The binder covers a patch of β-strands and neighbouring loops on a DUF4397 domain-containing protein from Lacibacter. On this surface, hydrophobic leucine, isoleucine and phenylalanine side chains lie among lysines, glutamines and acidic residues.

Target sequence: MNRTSMKKDRKQLLQLFLLLGVVSSLFYSCKKDMVRGAQMQVHVVNASVGSGSIELLQNLRSIGSFSYLTGLSANAAYRNVDSGFNDYRLRLSNTELAKWFFTNTSGRYSFFICDTATSSKLKYFFLEDAFDTTGLGKQSKIRLVHTSPDADVLELLTTKPSNLLEDSVLVSERAYDGNATATELATTSTFQNFYADTTVFIKLRKKTSGAILKQYQLQFTKGAVYSILVKGYAAKTDADSLSLSVIKHN

The binder is a nanobody (VHH) with this starting sequence: QVQLQESGGGLVQAGGSLRLSCAASGITISNYVLAWYRQTPGKQRERIAIILNTGITAYVDSVKGRFTISRDDAKNTMYLQMNSLIPEDTAVYYCNLASASKHSGDVFWGRGTQVTVSS

Here is the predicted structure of the unmutated complex.
């Protein structure tokens, strides 16, 4: 009697354990089916001067919270999120600043937040980080990203290594990317080959006046890919003034 | 507050010499690229001489051999020695400081000093 009762109890426990295993597999499969989108990698850059911690949500799930200057360090910090068609939101202290739908293919992206952190002024955009370093040899790749709301149309220049009195135009015209069309952002996303392992001067010039606004002595590593980010306000003279940050993508 | 003050301009006869000075206050010039520009009426400013923080110099062909840029970091001053002046050198001359730093991008301009070379 005790043996038959214990045998029955073990069989019921085994059947329950198998059922729990089957239910767990079905639940796992259902969750996998519910999350079918391909993945992309996103590096988030908060260039919104003086903002608090801005939360980015995809389909009402937090990607993270990003304070001013997050993502402006020397190395990009990519994270995996869903690609394809998604609902995006930006929040500050539980206040919704933005809501939009957007479609990204799988791949690598940088997401930029700029201008004042209010629903009427905040600007934001994706750039695709599509670059091929094969055959790059002794060169780097660079692009210019313009997140300064009041700096107007800029040019990016470099001093030629062979002639200190001659400048090369790297970008002949870049408007504020916070107001850019999709076509203009595709242009902004494009990387160009550039000098590596040599010291160069990088200059920002105001297109309308020809005034040199900023000059930096920089060096770019061979095989590396960079975004040169313009941030801050041209009208300011404090820590929030116009400046460059250099983001290394690889 | 950063100020750049040019001096040493004026009227000079062709073949003569002038020495321009640019004194900086509110900033230390040692980590800056220094340059002289000149501008004639109706034209854009032209960069004519540059001296790096390393001491390397360069000149445009029109002044090479006649003009010498120098810096005295202890006196916080840069100079332009202008010899064998010709009437075509008549212009307003500006000093310029531009950052040689990866961290600061500052650019400063002087107010300018007139140089007039009469024949």
């Amino acid at each position: 009697m005790n043996r038959t009762s214990m045998k029955k109890d073990r069989k019921q426990l085994l059947q329950l354990f198998l059922l729990l295993g089957v239910v767990s597999s079905l639940f796992y499969s259902c969750k996998k089916d519910m999350v079918r989108g391909a993945q992309m990698q996103v590096h988030v850059v908060n260039a919104s001067v003086g903002s608090g911690s801005i939360e980015l949500l995809q389909n009402l799930r937090s990607i993270g919270s990003f304070s001013y200057l997050t993502g402006l360090s020397a190395n990009a910090a990519y994270r995996n999120v869903d690609s394809g068609f998604n609902d995006y939101r930006l929040r500050l202290s539980n206040t919704e600043l933005a809501k939009w739908f957007f479609t990204n293919t799988s791949g690598r992206y940088s997401f930029f937040i700029c201008d004042t952190a209010t629903s009427s002024k905040l600007k934001y955009f994706f750039l695709e980080d599509a670059f091929d370093t094969t055959g790059l040899g002794k060169q780097s790749k660079i692009r210019l990203v313009h997140t300064s709301p009041d700096a107007d149309v800029l040019e990016l220049l470099t001093t030629k290594p062979s002639n200190l009195l001659e400048d090369s135009v790297l970008v002949s015209e870049r408007a504020y990317d916070g107001n850019a069309t999709a076509t203009e952002l595709a242009t902004t996303s494009t990387f160009q080959n550039f000098y590596a392992d040599t010291t160069v001067f990088i200059k920002l010039r105001k297109k309308t006046s020809g005034a040199i606004l900023k000059q930096y002595q920089l060096q770019f590593t061979k095989g590396a890919v960079y975004s040169i980010l313009v941030k801050g306000y041209a009208a300011k003279t404090d820590a929030d003034s116009l400046s460059l940050s250099v983001i290394k993508h690889n | 507050q950063v100020q750049l003050q040019e001096s040493g301009g004026g009227l000079v006869q062709a073949g003569g010499s002038l020495r321009l000075s640019c004194a900086a206050s509110g900033i230390t010039i040692s980590n800056y690229v220094l340059a002289w520009y000149r501008q004639t009426p109706g034209k854009q400013r032209e960069r004519i001489a540059i001296i790096l923080n390393t001491g390397i110099t360069a000149y445009v062909d029109s002044v090479k051999g006649r003009f010498t840029i120098s810096r005295d970091d202890a006196k916080n001053t840069m100079y332009l020695q202008m010899n064998s002046l010709i009437p075509e050198d008549t212009a307003v001359y500006y000093c310029n400081l531009a950052s040689a730093s990866k961290h600061s991008g500052d650019v400063f301009w002087g107010r300018g000093t007139q140089v007039t070379v009469s024949s």

Residues are numbered sequentially along each chain, not by an antibody scheme. Every structure here is computed, and every statement about binding is inferred from those structures without any measurement.

At the start, the binder's third complementarity-determining region (CDR3) lies along the target stretch from Ile212 to Gln217. Binder Val33 and Leu52 rest on target Phe201, while binder Arg47, Ile50 and Ala58 meet the loop carrying target Leu164 and Leu165. Each step mutates the template, meaning the best design so far.

## Step 1: His103

With aspartate in place of His103 in CDR3, computed binding goes up. Both side chains only graze target Tyr216, and binder Ile50 loses its contact with target Leu164, so the contacts do not explain the gain. Asp103 joins the template.

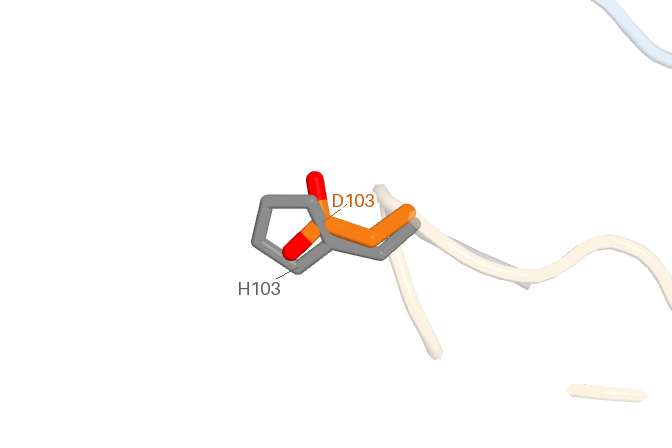
Aspartate (orange) in place of His103 (gray), with no target residue near enough to be drawn in the blue used for the target in close-ups. In every panel, a dashed line is a polar contact in that particular model; some don't hold up in repeat predictions, and the text doesn't count them.

## Step 2: Ala98 and Gly105

Glycine in place of Ala98 and arginine in place of Gly105, both in CDR3, are together expected to hurt greatly. In the template, Ala98 rests against target Gln215, and Gly105 forms a backbone-to-backbone hydrogen bond with the same residue. The variant cannot be placed reliably on the target. Glycine may loosen the loop, or arginine may crowd the backbone pairing, but the two effects cannot be separated. Neither mutation is kept.

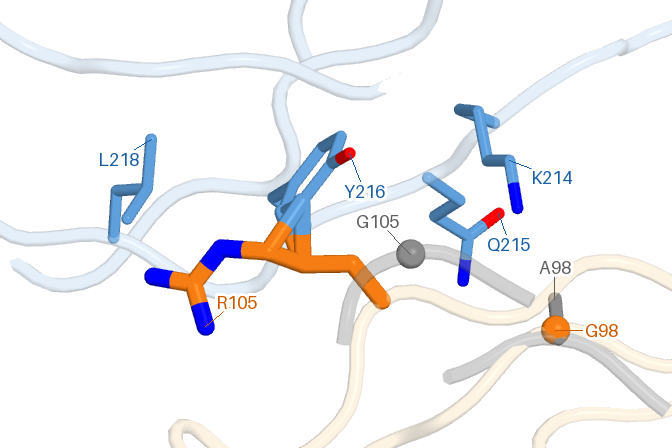
Glycine in place of Ala98 and arginine in place of Gly105, with target Lys214, Gln215, Tyr216 and Leu218.

## Step 3: Ser104

Asparagine in place of Ser104 leaves computed binding about the same. Either residue at this CDR3 position only brushes target Gln215 and Tyr216, so exchanging one small polar side chain for another probably changes little. The template keeps serine.

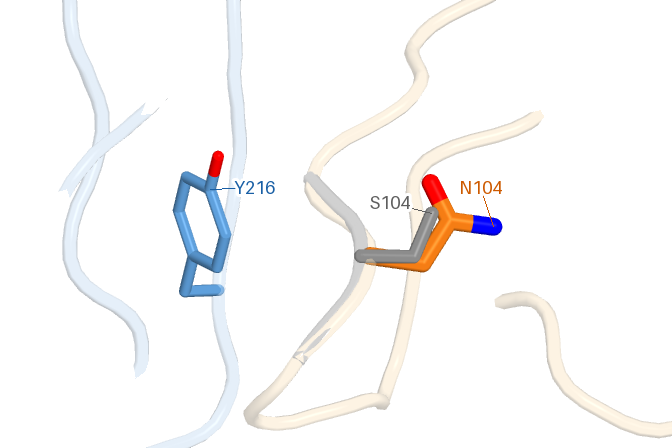
Asparagine in place of Ser104, beside target Tyr216.

## Step 4: Ala58

Methionine in place of Ala58, in CDR2, makes computed binding go down. Like alanine, it lies against target Leu164 and Leu165. A longer hydrophobic side chain might seem well suited to leucines, but it finds no new partner, and the contacts give no clear reason for the loss. Alanine stays.

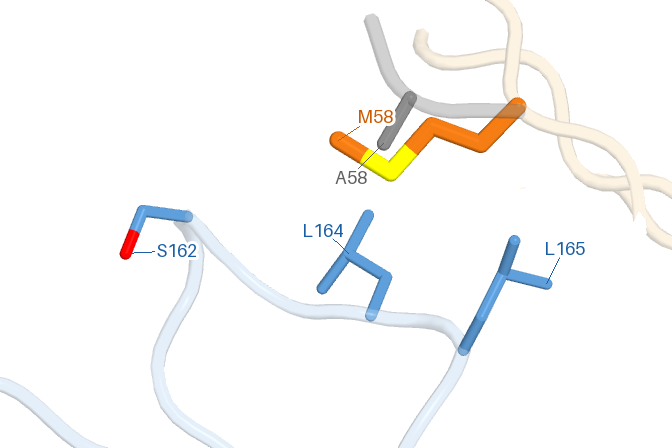
Methionine in place of Ala58, with target Ser162, Leu164 and Leu165.

## Step 5: Ala58 again

With phenylalanine in place of Ala58, computed binding is essentially unchanged. The ring touches target Leu165 and Glu166, where alanine touches Leu164 and Leu165. Binder Arg47 loses its hydrogen bond to the backbone of target Leu164, and binder Leu52 leaves target Leu164 and Phe201. Meanwhile, binder Gln44 gains a hydrogen bond to the backbone of target Lys207 and contacts with Ser209 and Gly210.

These gains and losses may roughly cancel. Since phenylalanine is tolerated, size alone cannot explain the methionine result. The template retains Ala58.

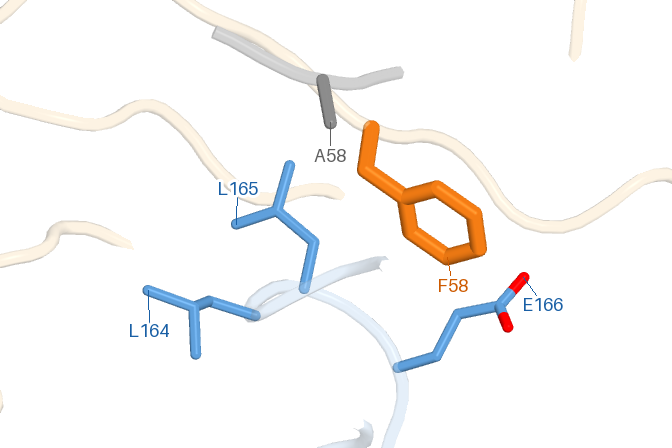
Phenylalanine in place of Ala58, with target Leu164, Leu165 and Glu166.

## Step 6: Lys102

Proline in place of Lys102, in CDR3, is expected to make little difference. Both residues sit at the fringe of target Tyr216, Gln217 and Leu218. The positive charge appears dispensable, and the loop seems to accept proline's restricted backbone. The mutation is not carried forward.

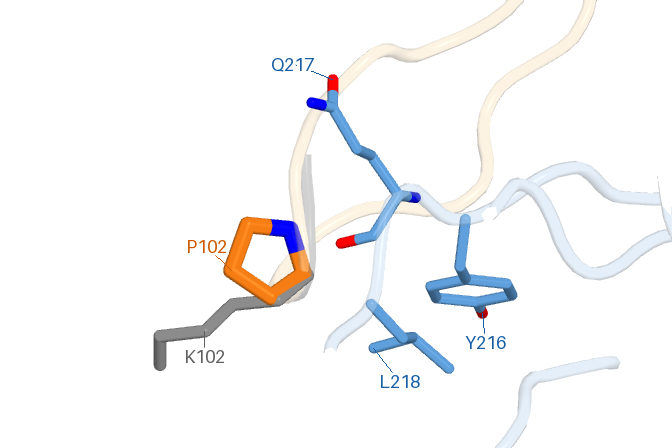
Proline in place of Lys102, near target Tyr216, Gln217 and Leu218.

## Step 7: Ser101

Tyrosine in place of Ser101 sends computed binding sharply down. In the template, this CDR3 serine pairs its backbone with that of target Gln217, whereas the variant has no dependable predicted position on the target. Tyrosine has the same backbone groups, so the likely difficulty is fitting its large ring while keeping the loop in shape. Serine is retained.

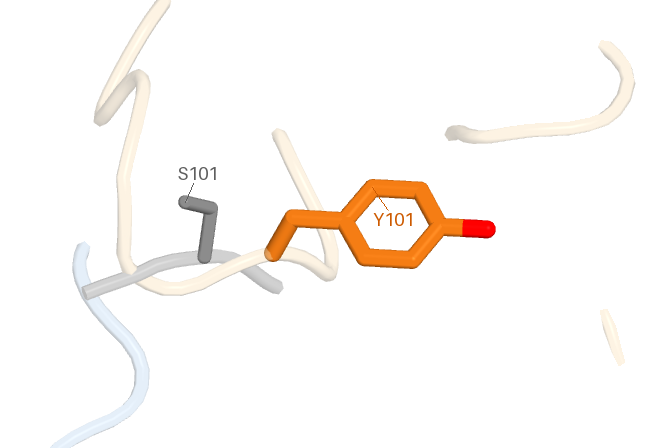
Tyrosine in place of Ser101, with no target residue close enough to show.

## Step 8: Asp106

Glutamate in place of Asp106, in CDR3, is expected to hurt. Aspartate forms a salt bridge with target Lys214, but glutamate loses it and only skims target Gln215. The charge is the same, which suggests that the extra methylene group misplaces the carboxylate.

Elsewhere, binder Val33 and Leu52 lose target Phe201, and binder Ala58 loses target Leu164. New framework contacts, from Tyr37, Gln39 and Gln44 to target Ile212, Ser209 and Lys207 respectively, apparently do not compensate. Asp106 stays.

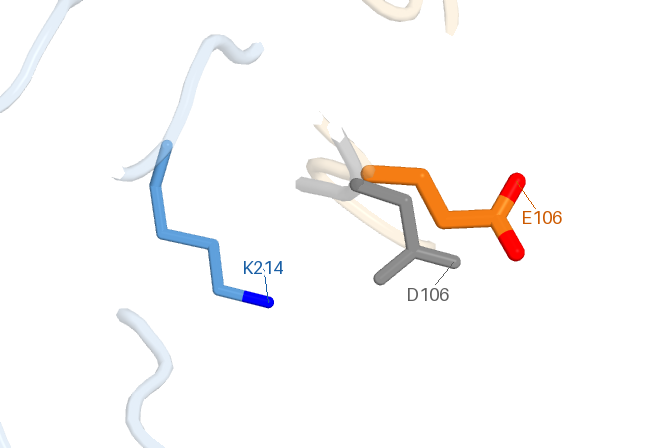
Glutamate in place of Asp106, with target Lys214.

## Step 9: Val107

With aspartate in place of Val107, computed binding goes down steeply. This CDR3 valine lies against target Leu213 and Lys214, and without it no convincing complex is predicted. An acid near a lysine may look attractive, but a carboxylate in a closely packed site must shed water, a cost that probably outweighs the attraction. The template keeps valine.

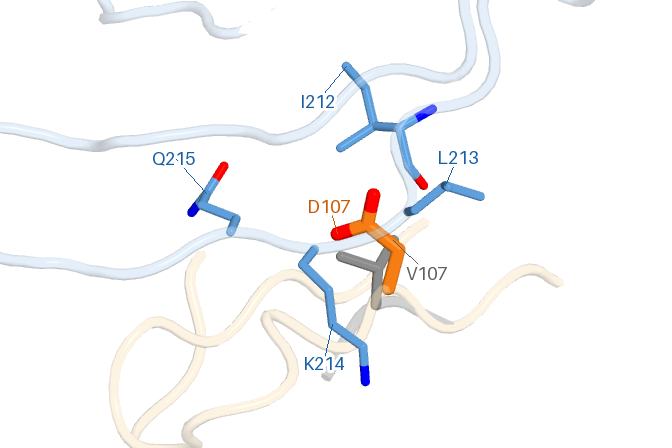
Aspartate in place of Val107, laid onto the template's pose, with target Ile212, Leu213, Lys214 and Gln215.

## Step 10: Ser99

Threonine in place of Ser99, in CDR3, brings computed binding down. The hydrogen bond from this residue's backbone to target Gln215 survives. Binder Leu52 loses target Phe201, while binder Gln44 gains target Lys207 and Gly210, and binder Ile50 regains target Leu164. The added methyl group may nudge the loop and alter how the whole nanobody sits. The mutation is dropped.

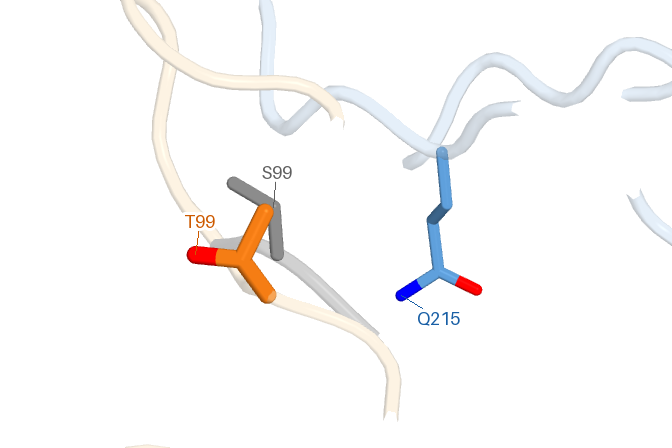
Threonine in place of Ser99, beside target Gln215.

## Step 11: Lys102 again

Threonine in place of Lys102 is expected to hurt severely. It has the same marginal contact with target Tyr216, Gln217 and Leu218 as lysine, so the contacts leave the result unexplained. Loss of charge is an unlikely cause, because proline also removes it. Perhaps β-branched threonine favors a different loop shape. Lysine remains.

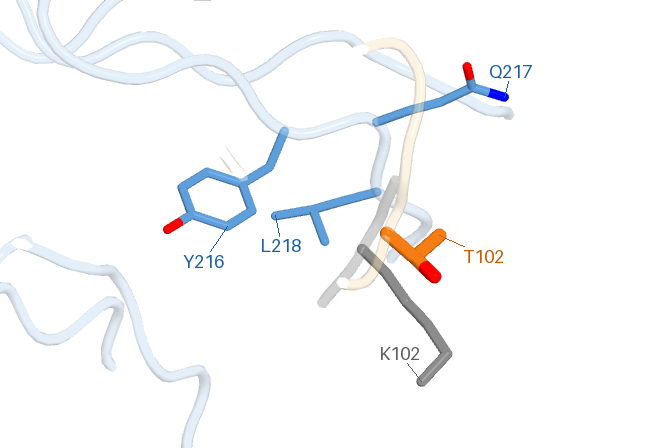
Threonine in place of Lys102, near target Tyr216, Gln217 and Leu218.

## Step 12: Ser99 again

With leucine in place of Ser99, computed binding goes far down. The backbone hydrogen bond to target Gln215 gives way to a glancing contact. Binder Leu52 and Ala58 lose target Phe201 and Leu164 respectively, although binder Gln44 reaches target Lys207 and Gly210, and binder Trp109 reaches target Ala211. Taken with threonine, this suggests a position with little room, where the penalty grows with side-chain size. Serine stays in the template.

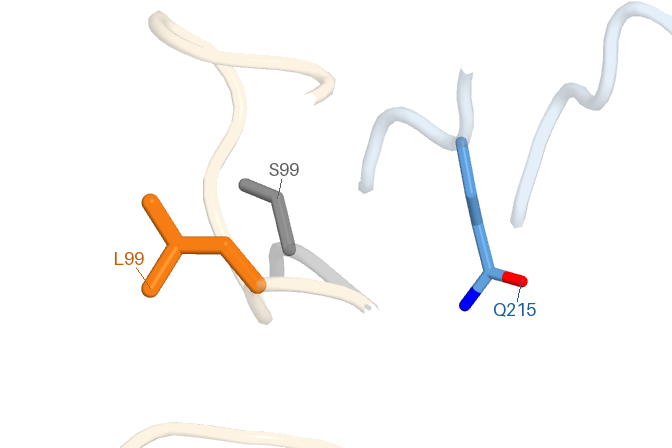
Leucine in place of Ser99, beside target Gln215.

## Step 13: Ala98

Leucine in place of Ala98 is expected to help. It keeps alanine's contact with target Gln215, and nearby binder Ala100 now settles against target Gln217. The gain comes despite the loss of a salt bridge between binder Arg47 and target Asp167. The larger nonpolar side chain plausibly fills space beside Gln215 and seats CDR3 better along the strand. Leu98 joins Asp103 in the template.

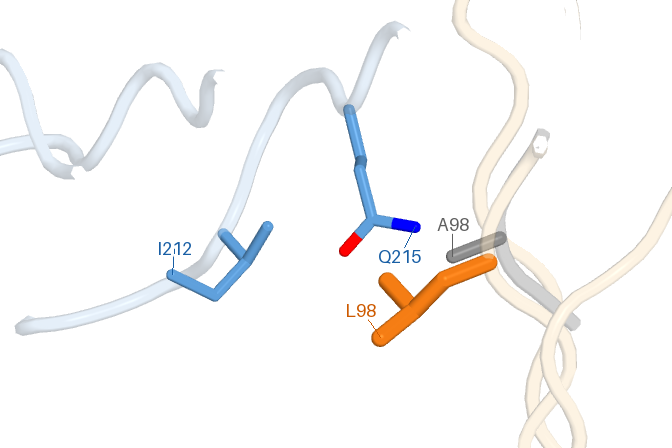
Leucine in place of Ala98, with target Ile212 and Gln215.

## Step 14: Tyr59 and Ser104

With methionine in place of Tyr59 in CDR2 and tyrosine in place of Ser104 in CDR3, computed binding goes up. Before and after, position 59 only grazes target Leu165, and position 104 only grazes target Gln215 and Tyr216. These contacts do not account for the gain, and neither mutation is tested alone, so neither can take the credit. Both are kept.

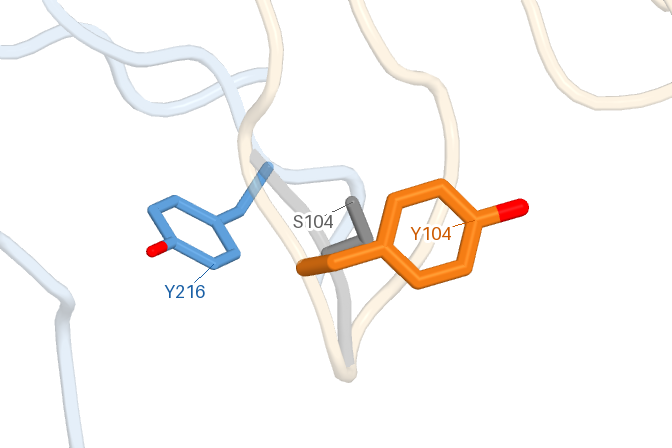
Tyrosine in place of Ser104, beside target Tyr216.

## The final design

The best design is the product of step 14, carrying Met59, Leu98, Asp103 and Tyr104. Its computed binding is far above that of the starting nanobody, and its interface is predicted with confidence.

Final sequence: QVQLQESGGGLVQAGGSLRLSCAASGITISNYVLAWYRQTPGKQRERIAIILNTGITAMVDSVKGRFTISRDDAKNTMYLQMNSLIPEDTAVYYCNLLSASKDYGDVFWGRGTQVTVSS

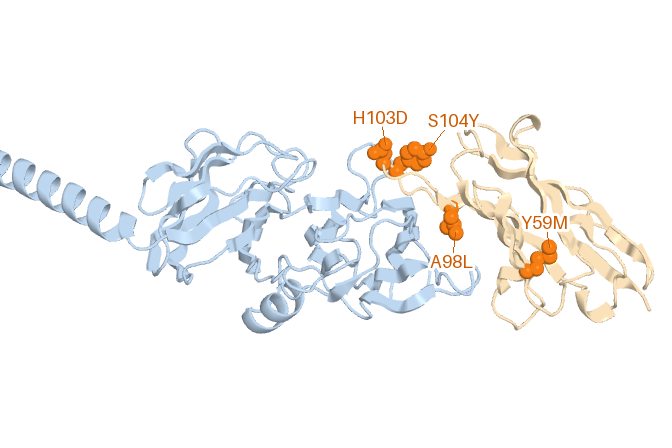
The final complex, with the target in pale blue, the binder in pale orange and the side chains that differ from the start as orange spheres.

## What this target wants from a binder

The predictions favor a CDR3 that lies closely along the target strand from Lys214 to Gln217. Binder Ser101 and Gly105 pair their backbones with target Gln217 and Gln215, and the backbone of binder Ser99 also bonds to Gln215. Small residues are favored at 99 and 101, and perhaps at 105, which is mutated only in a pair. Beside target Lys214, the preferred binder residues are a short acid, Asp106, and a nonpolar one, Val107. Position 98 benefits from the added bulk of leucine against target Gln215.

In a second patch, hydrophobic binder residues Val33, Ile50, Leu52 and Ala58 cover target Leu164, Leu165 and Phe201. Binder Arg47 and Asn53 add hydrogen bonds to the target's Leu165 backbone and to Gln217. Of these positions only 58 is varied, and neither larger residue improves on alanine.

The predictions argue against enlarging Ser99 or Ser101, lengthening Asp106, putting an acid at 107, or trading contact with target Phe201 for new framework contacts. Binder positions at the fringe also matter, in ways their contacts do not reveal: the models favor Asp103 and the pair Met59 and Tyr104, and they strongly disfavor threonine at 102.